# Reshaping a minibinder against an HGH1 homolog

An asparagine on a helix of the target, Protein HGH1 homolog from Rotaria, makes a useful landmark. Our 91-residue minibinder hydrogen-bonds to it from both its second helix and the loop that follows.

Target sequence: MILELVRPVLQLLKVENTGLENFEALMALTNLAGAGESVRKRILKEGGFTNIEHYMYEEHKMLRRAATECICNLVAQEEVIKYFTDENDRIKLLVLLCGEEDDLLIKAALGTLATLSSLQINLEDYKDVDLQDDDRKKLNEYIEENRLICEKIVNIKSFTEVFKQLCASQDSEIQFRALYIIRNIIKTNKDIATHIVVTDLMDVLFAIKETKDDRLMNEKNRKVVSDIIQHCLDYGLIQPNKDHTITEEDEDAATE

Starting binder: SELEEIIREGLARLRELAARYDELSPAEKAEHAETAWDASIAVVLLLGIKPGEPNPSTRRLTPAEKEDLASVNTEESAPNSRIRKAVEEEN

All structures and binding effects here are computed estimates that experiments would have to confirm. Each mutant is built on and compared with the current lead, initially the starting binder. Changed residues always belong to the binder.

## 1. Arg82 to Ser

Arg82, in helix 4, forms a salt bridge with target Glu100 but lies near the target's positive Arg64. Serine is predicted to be tolerated, and the lead stays. It adds a hydrogen bond to target Glu59, which, with less repulsion, may offset the lost bridge.

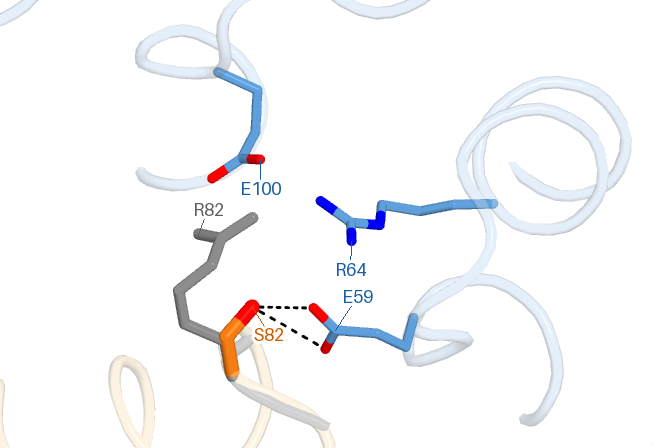
Arg82 (gray) to Ser (orange), with target Glu59, Arg64 and Glu100 in blue. Dashes in these pictures mark polar contacts in a single prediction; the description keeps to bonds found in a majority of the models.

## 2. Glu4 to Gln, Ala36 to Ser, Ser40 to Glu, Lys66 to Arg

Ser40 rests against target Ala28 and hydrogen-bonds to our landmark, Asn31. Ala36 and Lys66 touch target Val9 and Leu20 respectively, while Glu4 grazes Met1. The calculation strongly disfavors this mutant. Arg66 pairs with target Glu24, but the binder shifts and the other changed positions lose steady contact. Glutamate may fit poorly at 40, though its effect is not isolated.

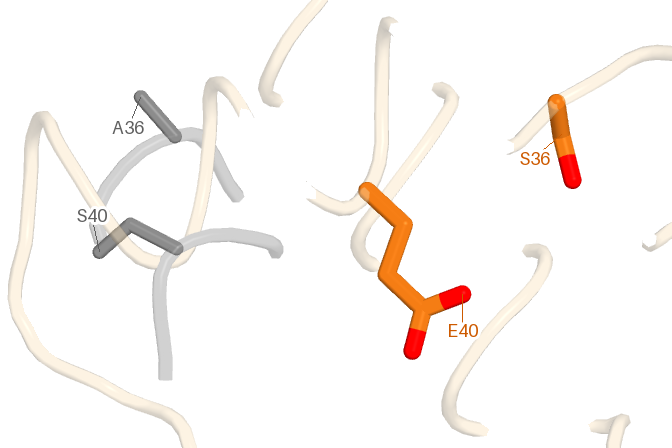
Ser40 to Glu and Ala36 to Ser, with the old binder overlaid on the new pose.

## 3. Ala30 to Leu, Val72 to Ala

Ala30 skims target Glu21 and Glu24, and loop residue Val72 leans on target His60. The ranking hardly moves, so neither change is kept. Leu30 reaches target Leu20. Ala72 loses His60 but retains the backbone hydrogen bond to target Gly19, perhaps the more useful contact.

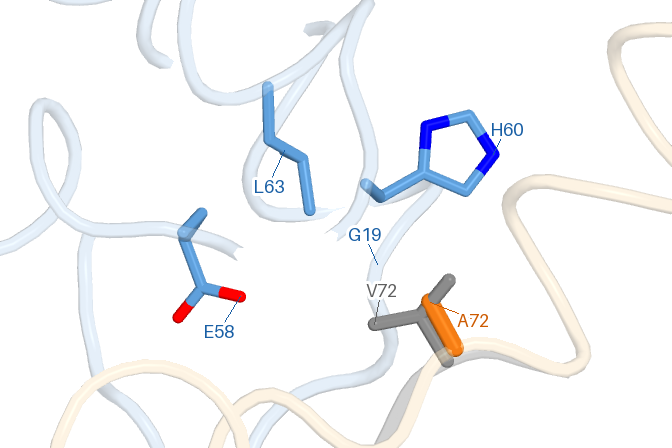
Val72 to Ala, near target Gly19 and His60.

## 4. Leu69 to Val, Arg82 to Lys, Val87 to Ile, Glu90 to Asp

Leu69 nestles among target Leu20, Phe23, Met62 and Leu63. Arg82, Val87 and Glu90 meet target Glu100, Tyr57 and Lys92 respectively. Predicted affinity is about level, and the lead stands. Val69 loses Met62 and its backbone hydrogen bonds, but these conservative swaps apparently preserve enough packing.

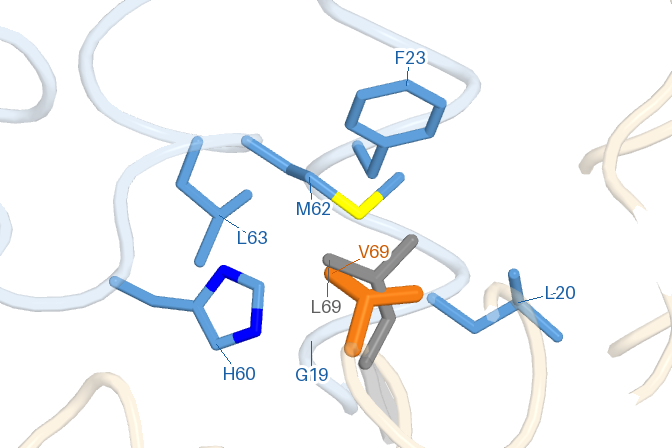
Leu69 to Val, among target Leu20, Phe23, Met62 and Leu63.

## 5. Ser40 to Leu

The serine that bonds to target Asn31 now changes alone. This mutant ranks far lower. Leucine still touches target Ala28 but loses Asn31, and other contacts along helices 1 and 2 disappear. The site probably needs a small hydrogen-bonding side chain, which would also fit the glutamate result.

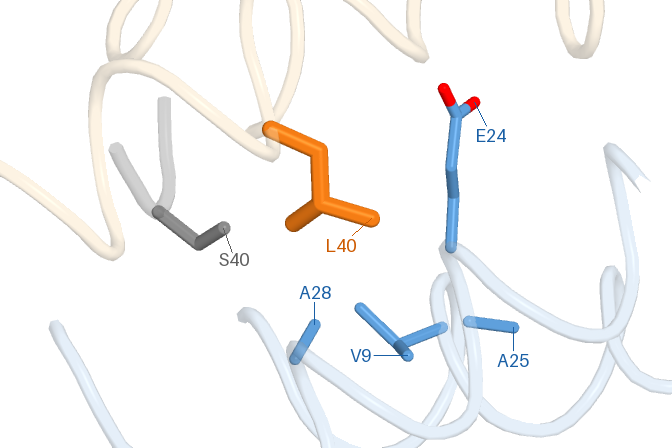
Ser40 to Leu near target Ala28, with the old binder overlaid on the new pose.

## 6. Leu11 to Lys, Ile49 to Leu, Asn55 to Val, Glu75 to Lys

Leu11 lies against target Glu4 and Leu5, and Ile49 brushes Ala35. Asn55's backbone bonds to target Asn73, while Glu75 sits near the negative Glu16. The set is predicted to be damaging. Lys11 gains a salt bridge to target Glu4, but positions 49 and 55 disengage. Losing the Asn73 bond, or putting charge beside Leu5, may outweigh the gain.

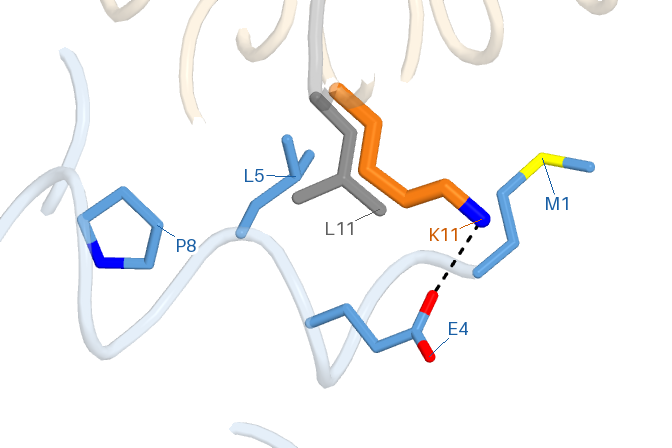
Leu11 to Lys, beside target Glu4 and Leu5.

## 7. Ile49 to Leu

Ile49 sits at the fringe, by target Gly34 and Ala35. Alone, this change is neutral by the score and is not kept. Leucine is equally peripheral, suggesting that the previous drop came from the other changes.

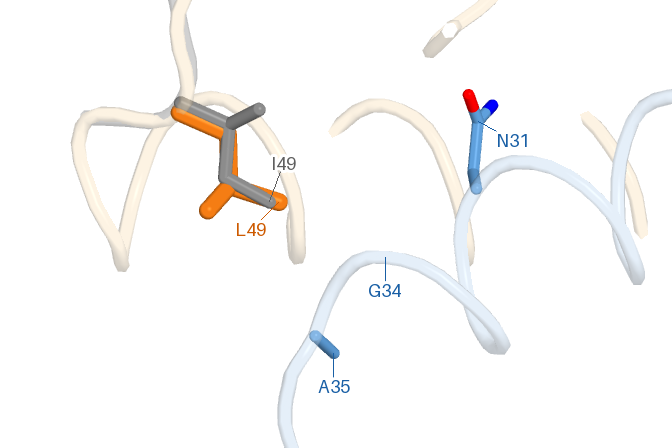
Ile49 to Leu, with target Asn31, Gly34 and Ala35.

## 8. Ala36 to Val, Glu90 to His

Ala36 contacts target Val9, and Glu90 lies against target Lys92 and Lys157. Predicted affinity is lower. Val36 adds target Leu12 and His90 adds Leu96, yet binder Arg15, Tyr21 and Ala33 lose some packing. Extra bulk at 36 may nudge the helices, though either change could be responsible.

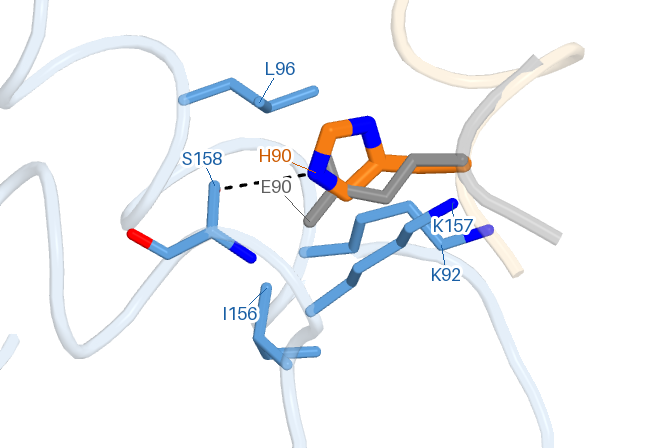
Glu90 to His, near target Lys92, Leu96 and Lys157.

## 9. Ala30 to Asn

Ala30, in helix 2, only just reaches target Glu21 and Glu24. The calculation is indifferent, leaving the lead in place. Asparagine also stays at the margin, seemingly without a partner for its amide.

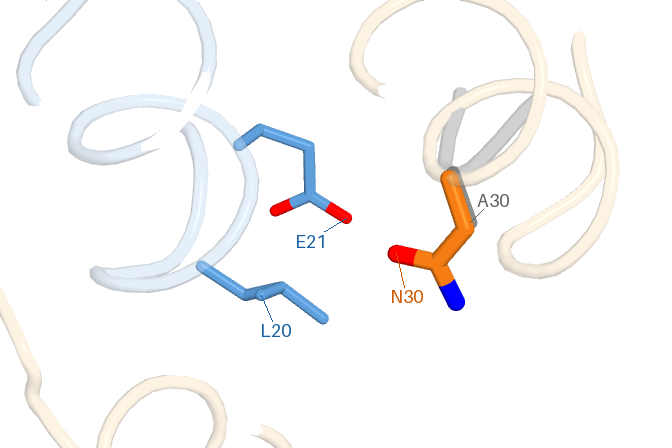
Ala30 to Asn, beside target Leu20 and Glu21.

## 10. Arg82 to Asn

This change again removes the arginine near target Glu100 and Arg64. It ranks alongside the current lead and is set aside. Like serine, asparagine hydrogen-bonds to target Glu59, so the salt bridge looks replaceable.

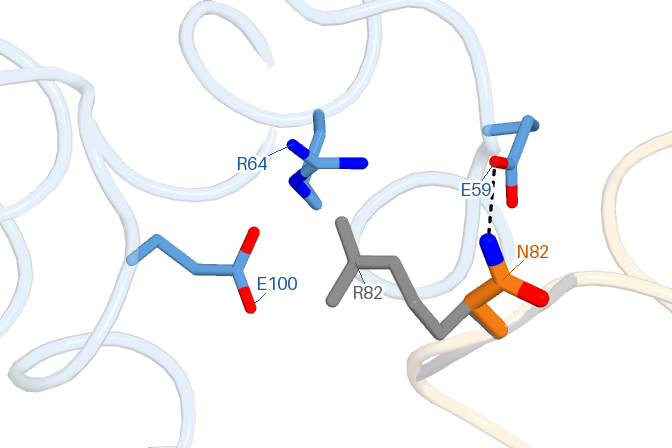
Arg82 to Asn, with target Glu59, Arg64 and Glu100.

## 11. Val44 to Asn, Glu90 to Trp

Val44 touches target Asn31, while Glu90 hydrogen-bonds to target Lys157 and Ser158. The pair is predicted to be tolerated, without replacing the lead. Asn44 bonds to Asn31, and Trp90 trades glutamate's bonds for packing on target Leu96 and a backbone bond to Lys92. Gains and losses plausibly cancel.

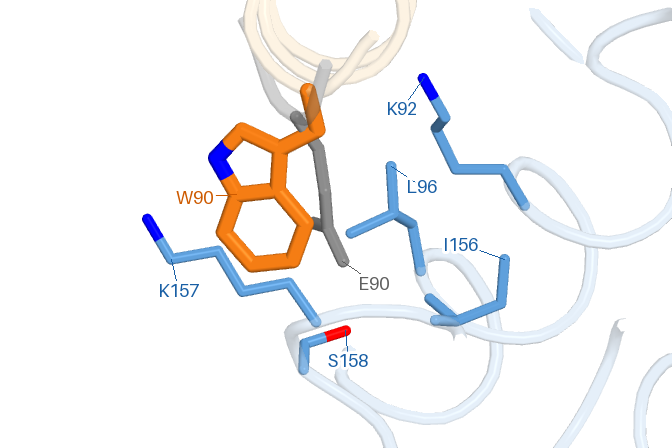
Glu90 to Trp, near target Lys92, Leu96 and Ser158.

## 12. Ala33 to Gly, Asn55 to Tyr

Ala33 presses on target Glu21 and Glu24, and Asn55 links its backbone to target Asn73. The calculation favors this mutant, which becomes the current lead. Gly33 makes only glancing contact, Tyr55 merely brushes target Asn31, and binder Ala78 gains a backbone bond to target Glu58. These contacts do not readily explain the improvement.

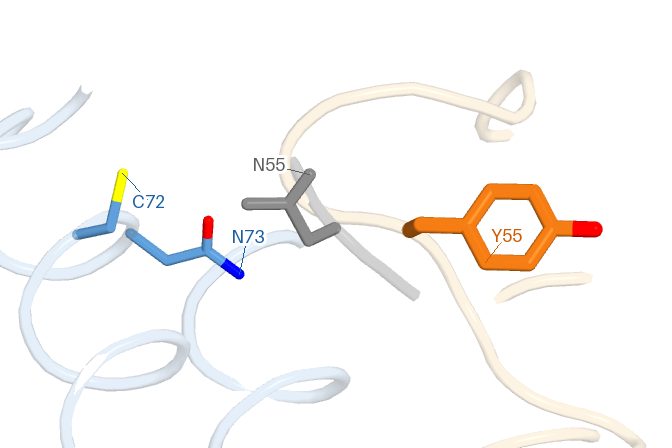
Asn55 to Tyr, with target Cys72 and Asn73.

## 13. Ala30 to Arg, Trp37 to His, Pro56 to Val, Arg82 to Ser

Trp37 covers target Phe23, Glu24 and Met27. Ala30 and Pro56 graze target Glu24 and Asn31 respectively, and Arg82 pairs with Glu100. The combination is superior by the score, and all four changes carry forward. His37 keeps target Met27, Arg30 reaches Leu20, and Ser82 bonds to Glu59. Binder Lys29 and His32 also gain contacts, so a smaller ring may let helix 2 settle, though no single change can be credited.

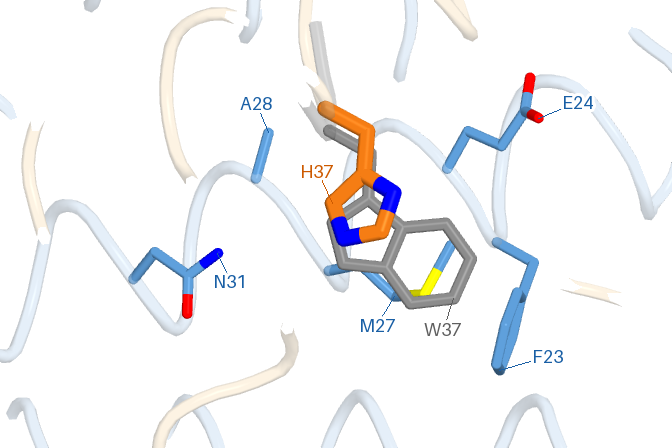
Trp37 to His, against target Phe23, Glu24 and Met27.

## 14. Glu4 to Met, Tyr21 to Trp, Leu61 to Val, Ala70 to Arg

Tyr21 lies along target Gln11 and Lys14 and hydrogen-bonds to Asn17. Glu4 touches target Met1, Leu61 spans Phe23 and Met27, and Ala70 meets Leu20. Predicted affinity is much lower. Trp21 bonds to Gln11 instead, Val61 loses Met27, and binder positions 4, 7 and 11 lose packing. The larger ring may dislodge helix 1.

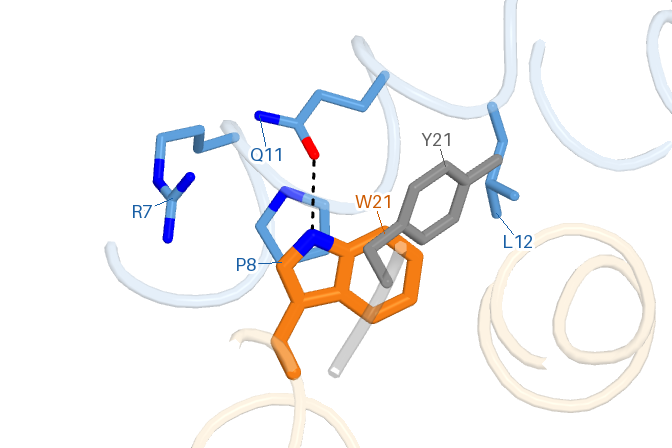
Tyr21 to Trp near target Pro8, Gln11 and Leu12, with the old binder overlaid on the new pose.

## 15. His32 to Met

His32 contacts target Leu12 and hydrogen-bonds to the backbone of target Pro8. Methionine is predicted to be advantageous and joins the current lead. It keeps only the Leu12 contact, where a flexible, nonpolar side chain probably suits better than a polar ring.

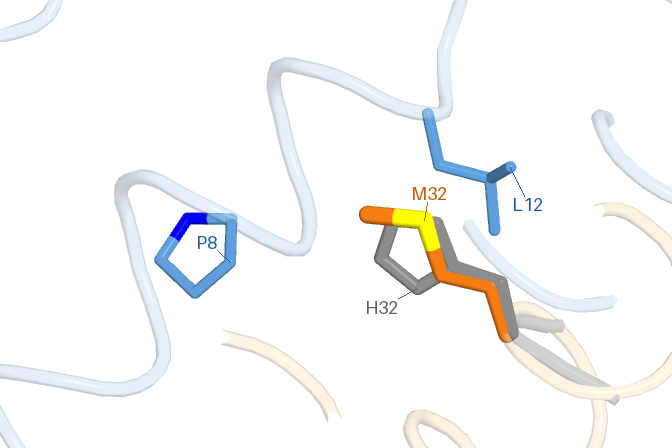
His32 to Met, beside target Pro8 and Leu12.

## 16. Gly33 to Lys

Gly33 scarcely reaches target Leu12 and Glu24. Lysine is far inferior by the score. It forms a salt bridge with target Glu21, but binder Ala18, Tyr21 and Lys29 lose contacts, suggesting that its bulk wedges the surfaces apart.

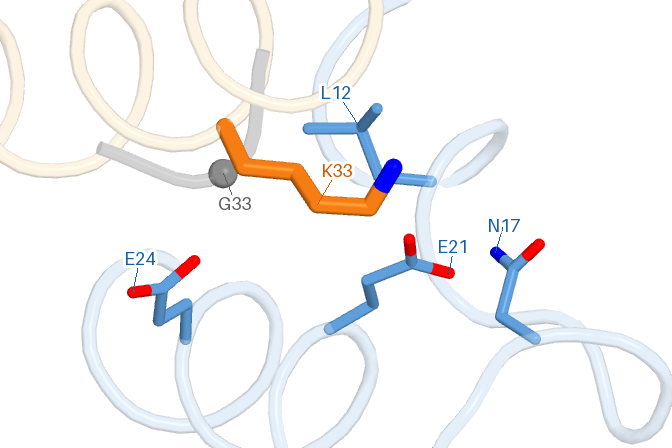
Gly33 to Lys, among target Leu12, Asn17, Glu21 and Glu24.

## The resulting design

Mutant 15 is the overall best and ranks far higher than the start. It carries Arg30, Met32, Gly33, His37, Tyr55, Val56 and Ser82. In its final model, binder Tyr55 lies against target Glu69, Cys72 and Ala108 and hydrogen-bonds to Arg177, contacts absent when it was introduced.

Final binder: SELEEIIREGLARLRELAARYDELSPAEKREMGETAHDASIAVVLLLGIKPGEPYVSTRRLTPAEKEDLASVNTEESAPNSSIRKAVEEEN

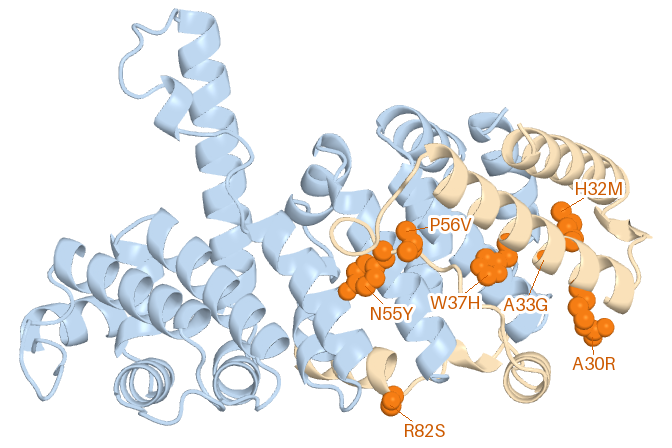
The final complex, with the target pale blue, the binder pale orange and changed side chains as orange spheres.

## What this target wants

The predictions favor a compact helix 2 face: serine at 40 for target Asn31, very little bulk at 33, and methionine at 32 against target Leu12. His37 and Tyr55 are favored too, though only tested alongside other changes.

Around this core, the best designs keep Leu11 on target Leu5, Tyr21 bonded to target Asn17, and aliphatic side chains at 69 and 87 on the patches around target Phe23 and Tyr57. Binder positions 30 and 82 accept varied chemistry.

Above all, the calculations argue against large side chains at 33 and 40, and against adding a salt bridge at the expense of neighboring contacts.